# A nanobody against a MarR family regulator

The target is a DNA-binding MarR family transcriptional regulator from Alphaproteobacteria.

Target sequence: MANDLSRTRAERVAHRKSHQEANIFSRLAAASATSRAHAQRLLKQSSGLSIVEWRVLWDLSEAQPLSVRDFANIQRNDHSLISRALPQMQKKGYLVLSQDPNDKRQTLVTLTEKGRAAFDQAAPIMKARRDMLRATFTAEEASLFLTFIERFENSLEPSSGQKNIETE

Starting nanobody (both chains are numbered sequentially): QVQLQESGGGLVQAGGSLRLSCAASGNISGIVLIGWYRQAPGKEREFVAGIILTIIMSADSVKGRFTISRDNAKNTVYLQMNSLKPEDTAVYYCAAATLKKDQGYWGQGTQVTVSS

Here is the predicted structure of the unmutated complex.
């Protein structure tokens, strides 16, 4: 307490930052933000795509047709983020939204020729990024990294055989 | 077709410096990535430093010691290696990639040996 009152603002900020960098939760959020910013700079230089647009086009290139629910499942993202992006991407000519013939409440998404071209402009650059980052780790280090991420994630989900409490 | 020719490798004492060069020739207009990897005996090839479009990347193990730069007039990329350690001993490879899918190119490699 007394040390905090006797320090300059710059000293208090540095001390707080150092403490937060030892915090796994704060560090994970910061690392994700850093990775996203790096990817966004490369996307703007190559294709002009946003990260959201890139990821939608990438998922479609591999697995189209996809519904909004499929995107959210694959990306483990908020449905509302995907729902907002898709109409704007259709407006840009990247993809087509159509009604699912098996479920009229579902919208299916497929690539256009323009969307494929935008993907193809970005894909080799984003692959180069992934390959270079992957090569900073040995195979063993990368495997361990994934294991720790999975352990963290699994601790936040219901155990096998348990479900969250439902209201009906 | 792209050809990459490395030079500047050799034997140096710990704490010393070397500058590696990678000269690119052939159909180079489509190169979007160029950089350096290294491989020590019995180890996996690892990334050292590279340039993707205009963005420089480098491995944590070499930050502050190695600097990558490019001379567009000579179509050459350099790796300035300072404060060398025995752990930097490896074959250093220049690599490039183009916008075309699955078109990557590698040089023949140049040996760097850092003695204690």
């Amino acid at each position: 307490m007394a040390n905090d009152l006797s320090r300059t603002r710059a000293e208090r900020v540095a001390h707080r930052k150092s403490h937060q960098e030892a915090n796994i939760f704060s560090r994970l959020a910061a690392a994700s933000a850093t990775s996203r910013a790096h990817a966004q700079r490369l996307l703007k230089q190559s294709s002009g795509l946003s990260i959201v647009e890139w990821r939608v086009l990438w998922d479609l290139s591999e697995a189209q047709p996809l519904s909004v629910r499929d995107f959210a499942n694959i990306q483990r993202n908020d449905h509302s983020l995907i729902s907002r992006a898709l109409p704007q991407m259709q407006k840009k000519g990247y993809l087509v939204l159509s009604q699912d013939p098996n479920d009229k409440r579902q919208t299916l998404v497929t690539l256009t020729e323009k969307g494929r071209a935008a993907f193809d402009q970005a894909a080799p650059i984003m692959k180069a990024r992934r390959d270079m980052l992957r090569a900073t780790f040995t195979a063993e280090e990368a495997s361990l990294f994934l294991t720790f991420i999975e352990r963290f994630e699994n601790s936040l989900e219901p155990s096998s055989g348990q479900k969250n409490i439902e209201t009906e | 077709q792209v050809q990459l020719q490395e030079s500047g490798g050799g034997l140096v004492q710990a704490g010393g410096s070397l500058r590696l060069s990678c000269a690119a020739s052939g159909n180079i207009s489509g190169i979007v990535l160029i950089g350096w990897y290294r491989q020590a005996p019995g180890k996996e090839r690892e990334f050292v430093a590279g340039i993707i479009l205009t963005i420089i990347m480098s491995a944590d193990s070499v930050k502050g010691r190695f600097t990558i730069s490019r001379d567009n007039a000579k179509n050459t990329v350099y790796l300035q290696m300072n404060s060398l350690k025995p752990e930097d001993t490896a074959v250093y490879y220049c690599a490039a990639a183009t916008l075309k899918k699955d078109q990557g190119y590698w040089g023949q490699g140049t040996q760097v040996t850092v003695s204690s």

All structures here are computed, and every outcome reflects a predicted interface rather than a measured affinity.

## CDR2 and the target surface around Q45

Predicted affinity for the first variant, L53G with T54V, falls steeply against the starting design, which serves as the template. In the template, binder L53 rests against target Q45, S46 and I125, while binder T54 hydrogen-bonds to Q45. Glycine removes the leucine side chain, and valine keeps threonine's shape but lacks its hydroxyl. The variant cannot be placed reliably on the target, and either loss could be responsible.

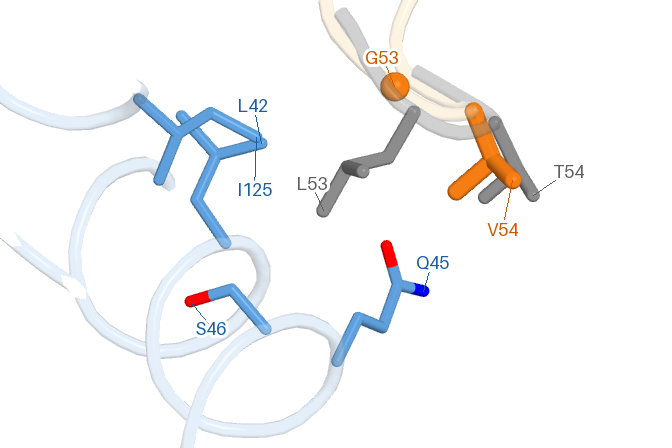
L53G and T54V near target L42, Q45, S46 and I125, with old side chains in gray, new ones in orange and target residues in blue. Here and below, any dashes link polar atoms that lie close in one sampled model; the discussion ignores those that don't recur across predictions.

The binder is next altered by T54V and L99F, and its predicted grip is greatly loosened. Binder L99, in CDR3, only grazes target Q121, P124 and I125, and phenylalanine adds bulk there. No dependable binding arrangement emerges. T54V is common to both variants so far, which makes it a suspect, but it is never tested alone.

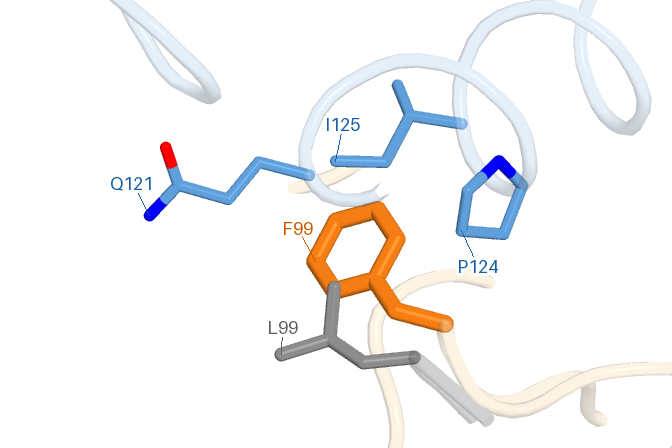
L99F laid onto the template's pose, beside target Q121, P124 and I125.

With L53A and I55V, the binder is expected to hold the target far less firmly. Binder I55 lies against target R41, L42 and Q45, next to the patch covered by L53. Both replacements are nonpolar but shorter, and the variant's position becomes uncertain. Greasy character alone may not suffice here if the side chains cannot reach the target.

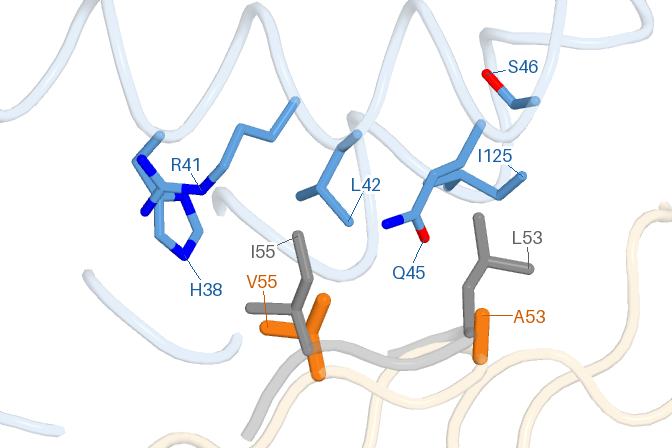
L53A and I55V laid onto the template's pose, with target H38, R41, L42, Q45, S46 and I125.

Set against the template, the variant with I52G and L99D shows far inferior predicted binding. Binder I52 bridges two target helices, touching L42 on one and A128, R129 and M132 on the other. Glycine would leave that space empty, while aspartate at 99 brings a charge near nonpolar target P124 and I125. The model finds no convincing placement.

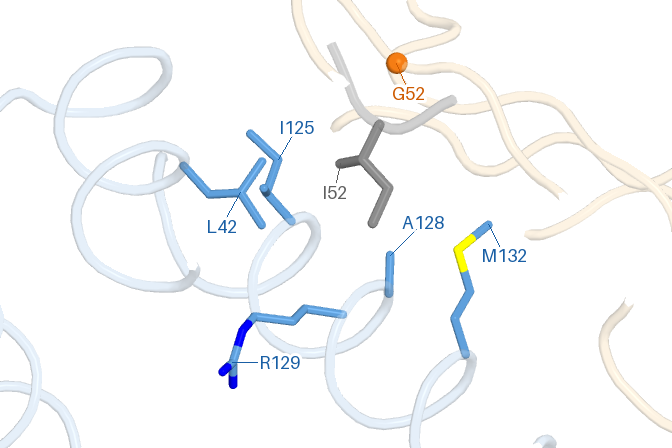
I52G laid onto the template's pose, among target L42, I125, A128, R129 and M132.

The variant with I55E and M57H is also predicted to bind much more weakly than the template. Binder M57 normally fits against target H38, M132 and L133, and histidine is stiffer and more polar. Glutamate at 55 might seem a partner for target R41, but it also puts a charge beside L42. With no reliable complex, there is no evidence for that salt bridge, and the starting design remains the template.

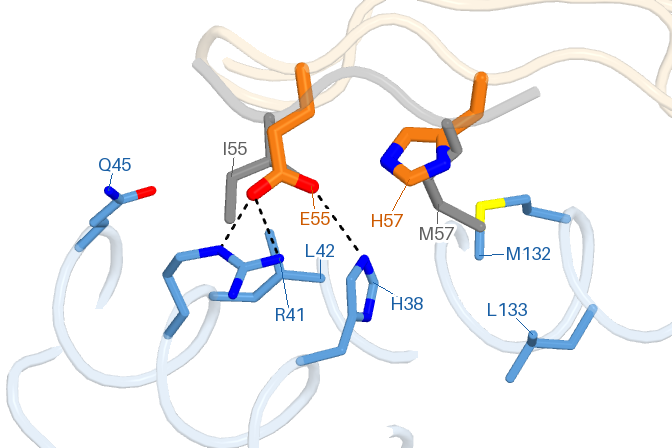
I55E and M57H with target H38, R41, L42, Q45, M132 and L133.

## CDR3 near target P124 and K127

Once T98V and L99M are made, the predicted interaction is about the same as in the template, which is kept. Neither threonine nor valine at binder position 98 makes lasting contact. Methionine at 99 settles against target P124, which leucine only brushes, but this closer fit brings no evident gain.

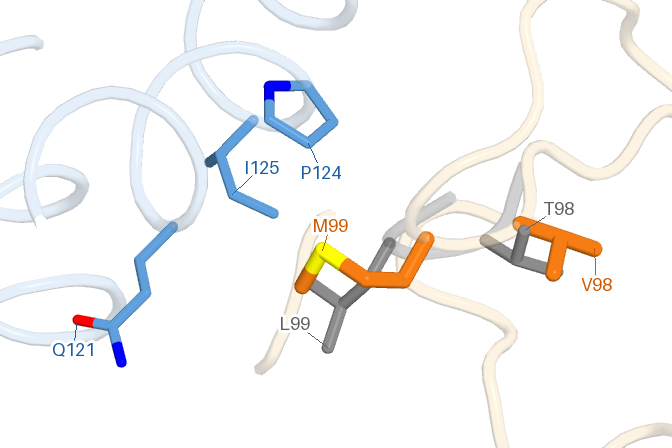
T98V and L99M near target Q121, P124 and I125.

Predicted affinity goes up for the variant with L99S and G104P, which becomes the template. The small serine sits against target P124, and the backbone of binder D102 gains a hydrogen bond to target K127. Position 104 stays clear of the target before and after. Proline restricts backbone motion and may steady CDR3, although its contribution cannot be separated from the serine's.

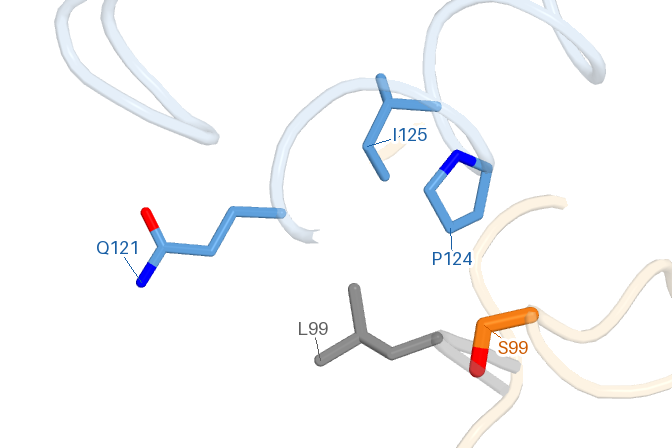
L99S beside target Q121, P124 and I125.

The new template is altered by S99L and D102G, and its modelled grip loosens. The restored leucine only skims target P124, and glycine at 102 keeps just a faint contact with target K127, without the hydrogen bond. Since that bond uses the backbone, its loss suggests a change in loop shape or mobility. S99 and D102 both stay.

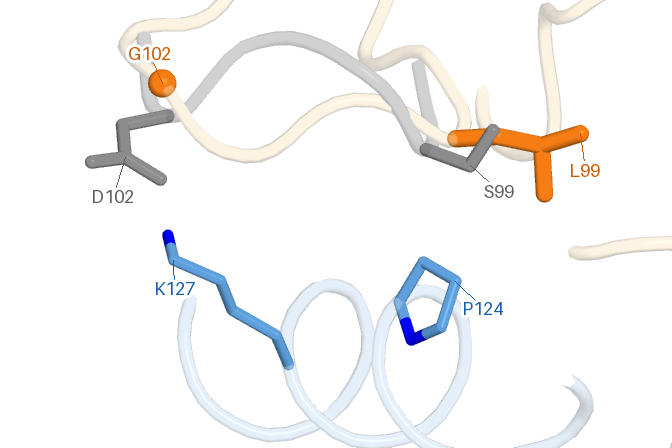
S99L and D102G with target P124 and K127.

## The CDR2 patch and neighboring loops

With I55R and M57Y, the binder is predicted to hold the target much less firmly. Arginine brings positive charge to a position that faces target R41 and L42. Tyrosine puts a rigid ring where flexible methionine fits against target M132 and L133. Repulsion or crowding could explain why no trustworthy complex results.

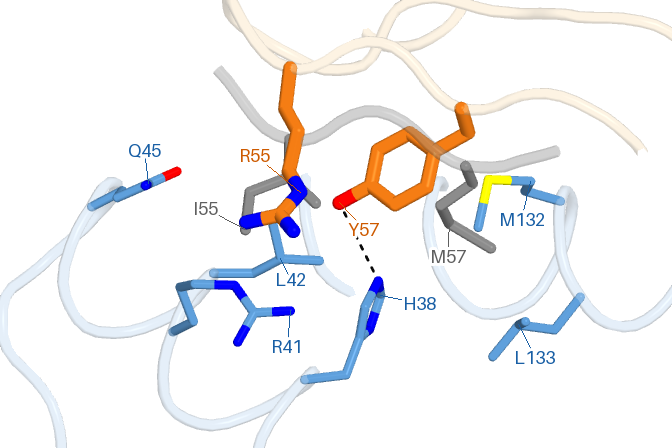
I55R and M57Y with target H38, R41, L42, Q45, M132 and L133.

Compared with the template, the variant with I52D and I55Q has far inferior computed binding and no well-defined position. Both binder isoleucines cover target L42, and I52 also meets R129 and M132. Aspartate could in principle pair with R129, but burying a charge between leucine and methionine is costly, and glutamine makes the patch more polar still.

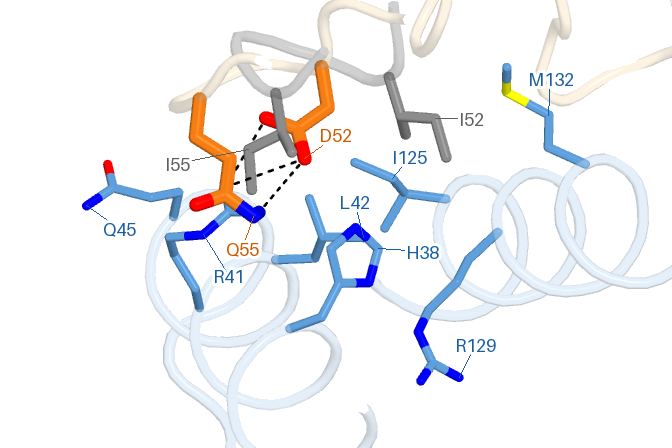
I52D and I55Q with target H38, R41, L42, Q45, I125, R129 and M132.

The variant with L33G and I56P is predicted to bind much more tightly, and it takes over as the template. Binder L33, in CDR1, lies against target A128 and M132, and glycine gives up those contacts. Position 56 has no lasting contact as either isoleucine or proline, while the backbone of binder T54 gains a hydrogen bond to target Q45. These contacts hardly explain so large a gain. Proline may favor a useful CDR2 shape, or removing leucine may relieve crowding.

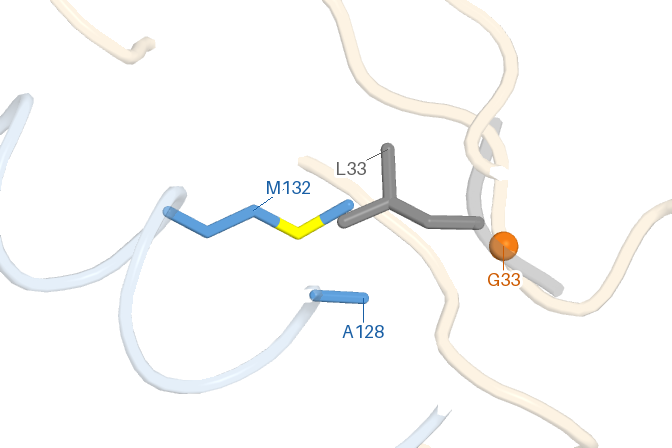
L33G beside target A128 and M132.

Once I52K and D102Y are made, the predicted interaction is severely undermined, and the binder cannot be placed with confidence. Lysine brings a positive charge into the site that I52 fills between target L42, A128, R129 and M132. Tyrosine replaces an aspartate that leans on target K127 and bonds to it through the backbone. Either could matter, but every variant so far that removes I52 has fared this way.

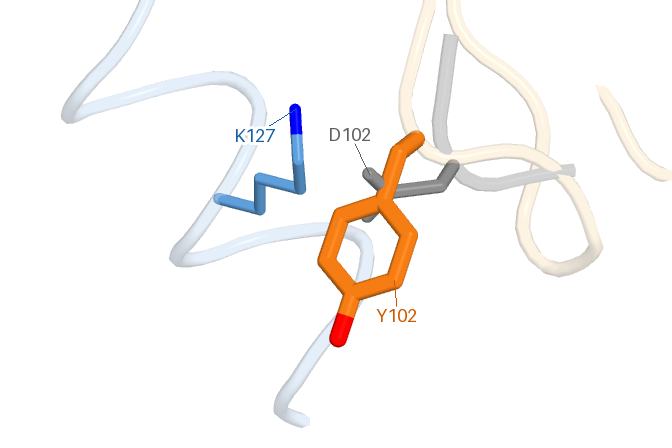
D102Y laid onto the template's pose, next to target K127.

## The target surfaces around D131 and Q45

Predicted affinity rises with G33A and A97Y, and this variant becomes the template. Alanine at 33 restores a light touch on target A128 and M132. In CDR3, binder A97 only just reaches A128, whereas tyrosine spreads over target K127, A128, D131 and M132 and hydrogen-bonds to D131. A broad ring with a polar tip suits this mixed surface and is the likelier source of the gain, though it is not isolated. Binder M57 also picks up contact with target H38, while the backbone hydrogen bonds from binder T54 and D102 disappear.

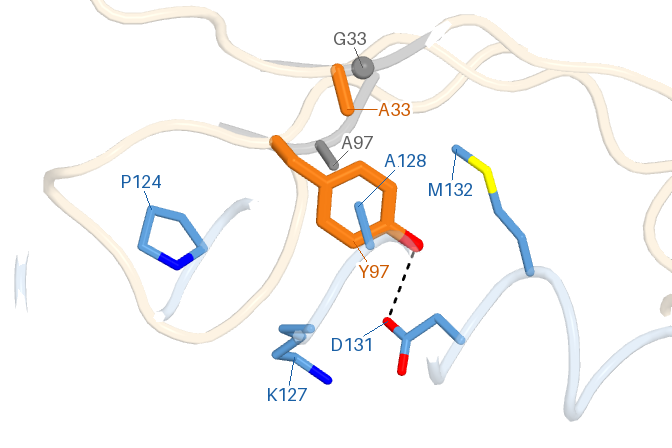
G33A and A97Y with target P124, K127, A128, D131 and M132.

The binder is then altered by L53N and Y97V, which loosens its predicted grip sharply. Asparagine keeps contact with target I125 but loses Q45 and S46. Valine still meets target A128, D131 and M132, but loses K127 and the hydrogen bond. The whole binder shifts. In its framework, E44 lets go of target T138 and its bond to A139, and F47 leaves target M132. New contacts from binder V32, A33 and Y37 evidently do not compensate, so the template stands.

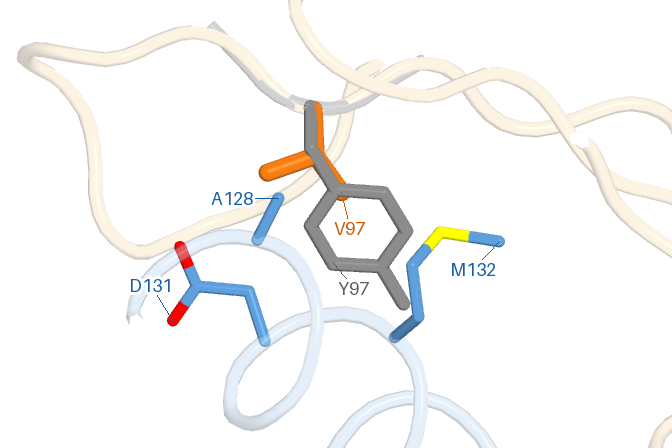
Y97V with target A128, D131 and M132, the old binder laid onto the new pose.

With T54A and I55H, the binder is expected to hold the target about as firmly as the template does, and neither replacement is adopted. Alanine loses threonine's hydrogen bond to target Q45. Histidine covers target R41, L42 and Q45 as isoleucine does and forms its own bond to Q45, perhaps making up the loss. Binder Y97 also loses contact with target M132. Neither T54 nor I55 is therefore indispensable, at least when they change together in this template.

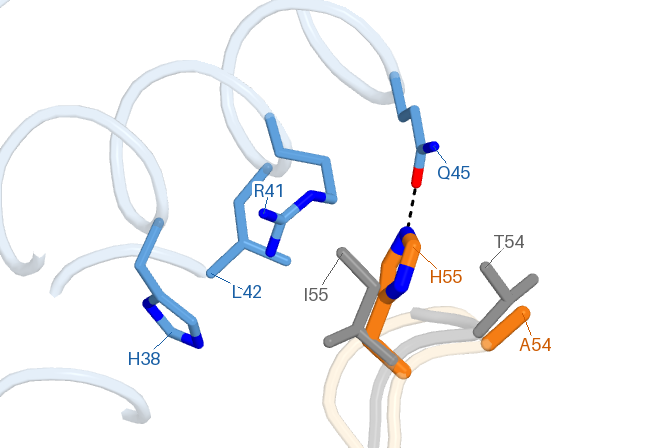
T54A and I55H with target H38, R41, L42 and Q45.

## What the target wants from a binder

The best design overall carries L33A, I56P, A97Y, L99S and G104P. It has a confidently modelled interface and is predicted to bind far better than the starting nanobody.

Final sequence: QVQLQESGGGLVQAGGSLRLSCAASGNISGIVAIGWYRQAPGKEREFVAGIILTIPMSADSVKGRFTISRDNAKNTVYLQMNSLKPEDTAVYYCAAYTSKKDQPYWGQGTQVTVSS

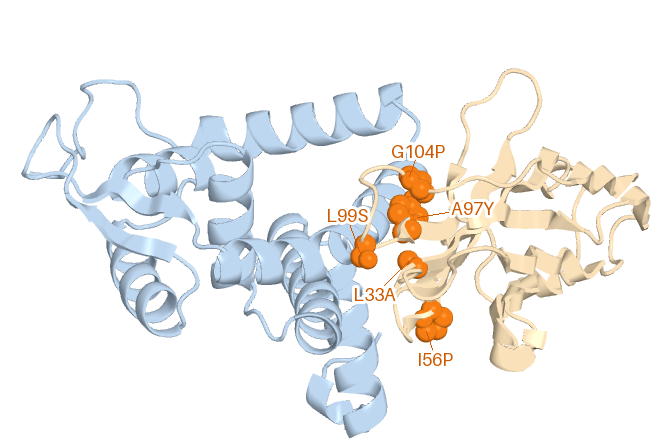
The final complex, with the target in pale blue, the binder in pale orange and side chains that differ from the start as orange spheres.

The predictions favor substantial nonpolar side chains at binder positions 52, 53 and 57, covering target L42, I125, A128, M132 and L133. Position 55 can be isoleucine or, alongside A54, histidine, and both arrangements offer target Q45 a hydrogen bond. Tyrosine is favored at 97, where it covers the helix and bonds to target D131. Small residues at 33 and 99 and prolines at 56 and 104 accompany the gains, although each arrives as half of a pair.

The untested remainder of the interface is also worth keeping. Binder V32 meets target P124 and I125, while framework Y37, E44 and F47 cover the stretch from target M132 to A139, with hydrogen bonds to the backbone of A135 and A139.

With the same caution about paired replacements, the predictions argue against shrinking I52 or L53, putting charges at 52 or 55, placing rings at 57, or using valine at 54 or 97. The arginines bordering the CDR2 patch may look like invitations for acidic residues, but the modelled interface favors close, largely nonpolar contact there.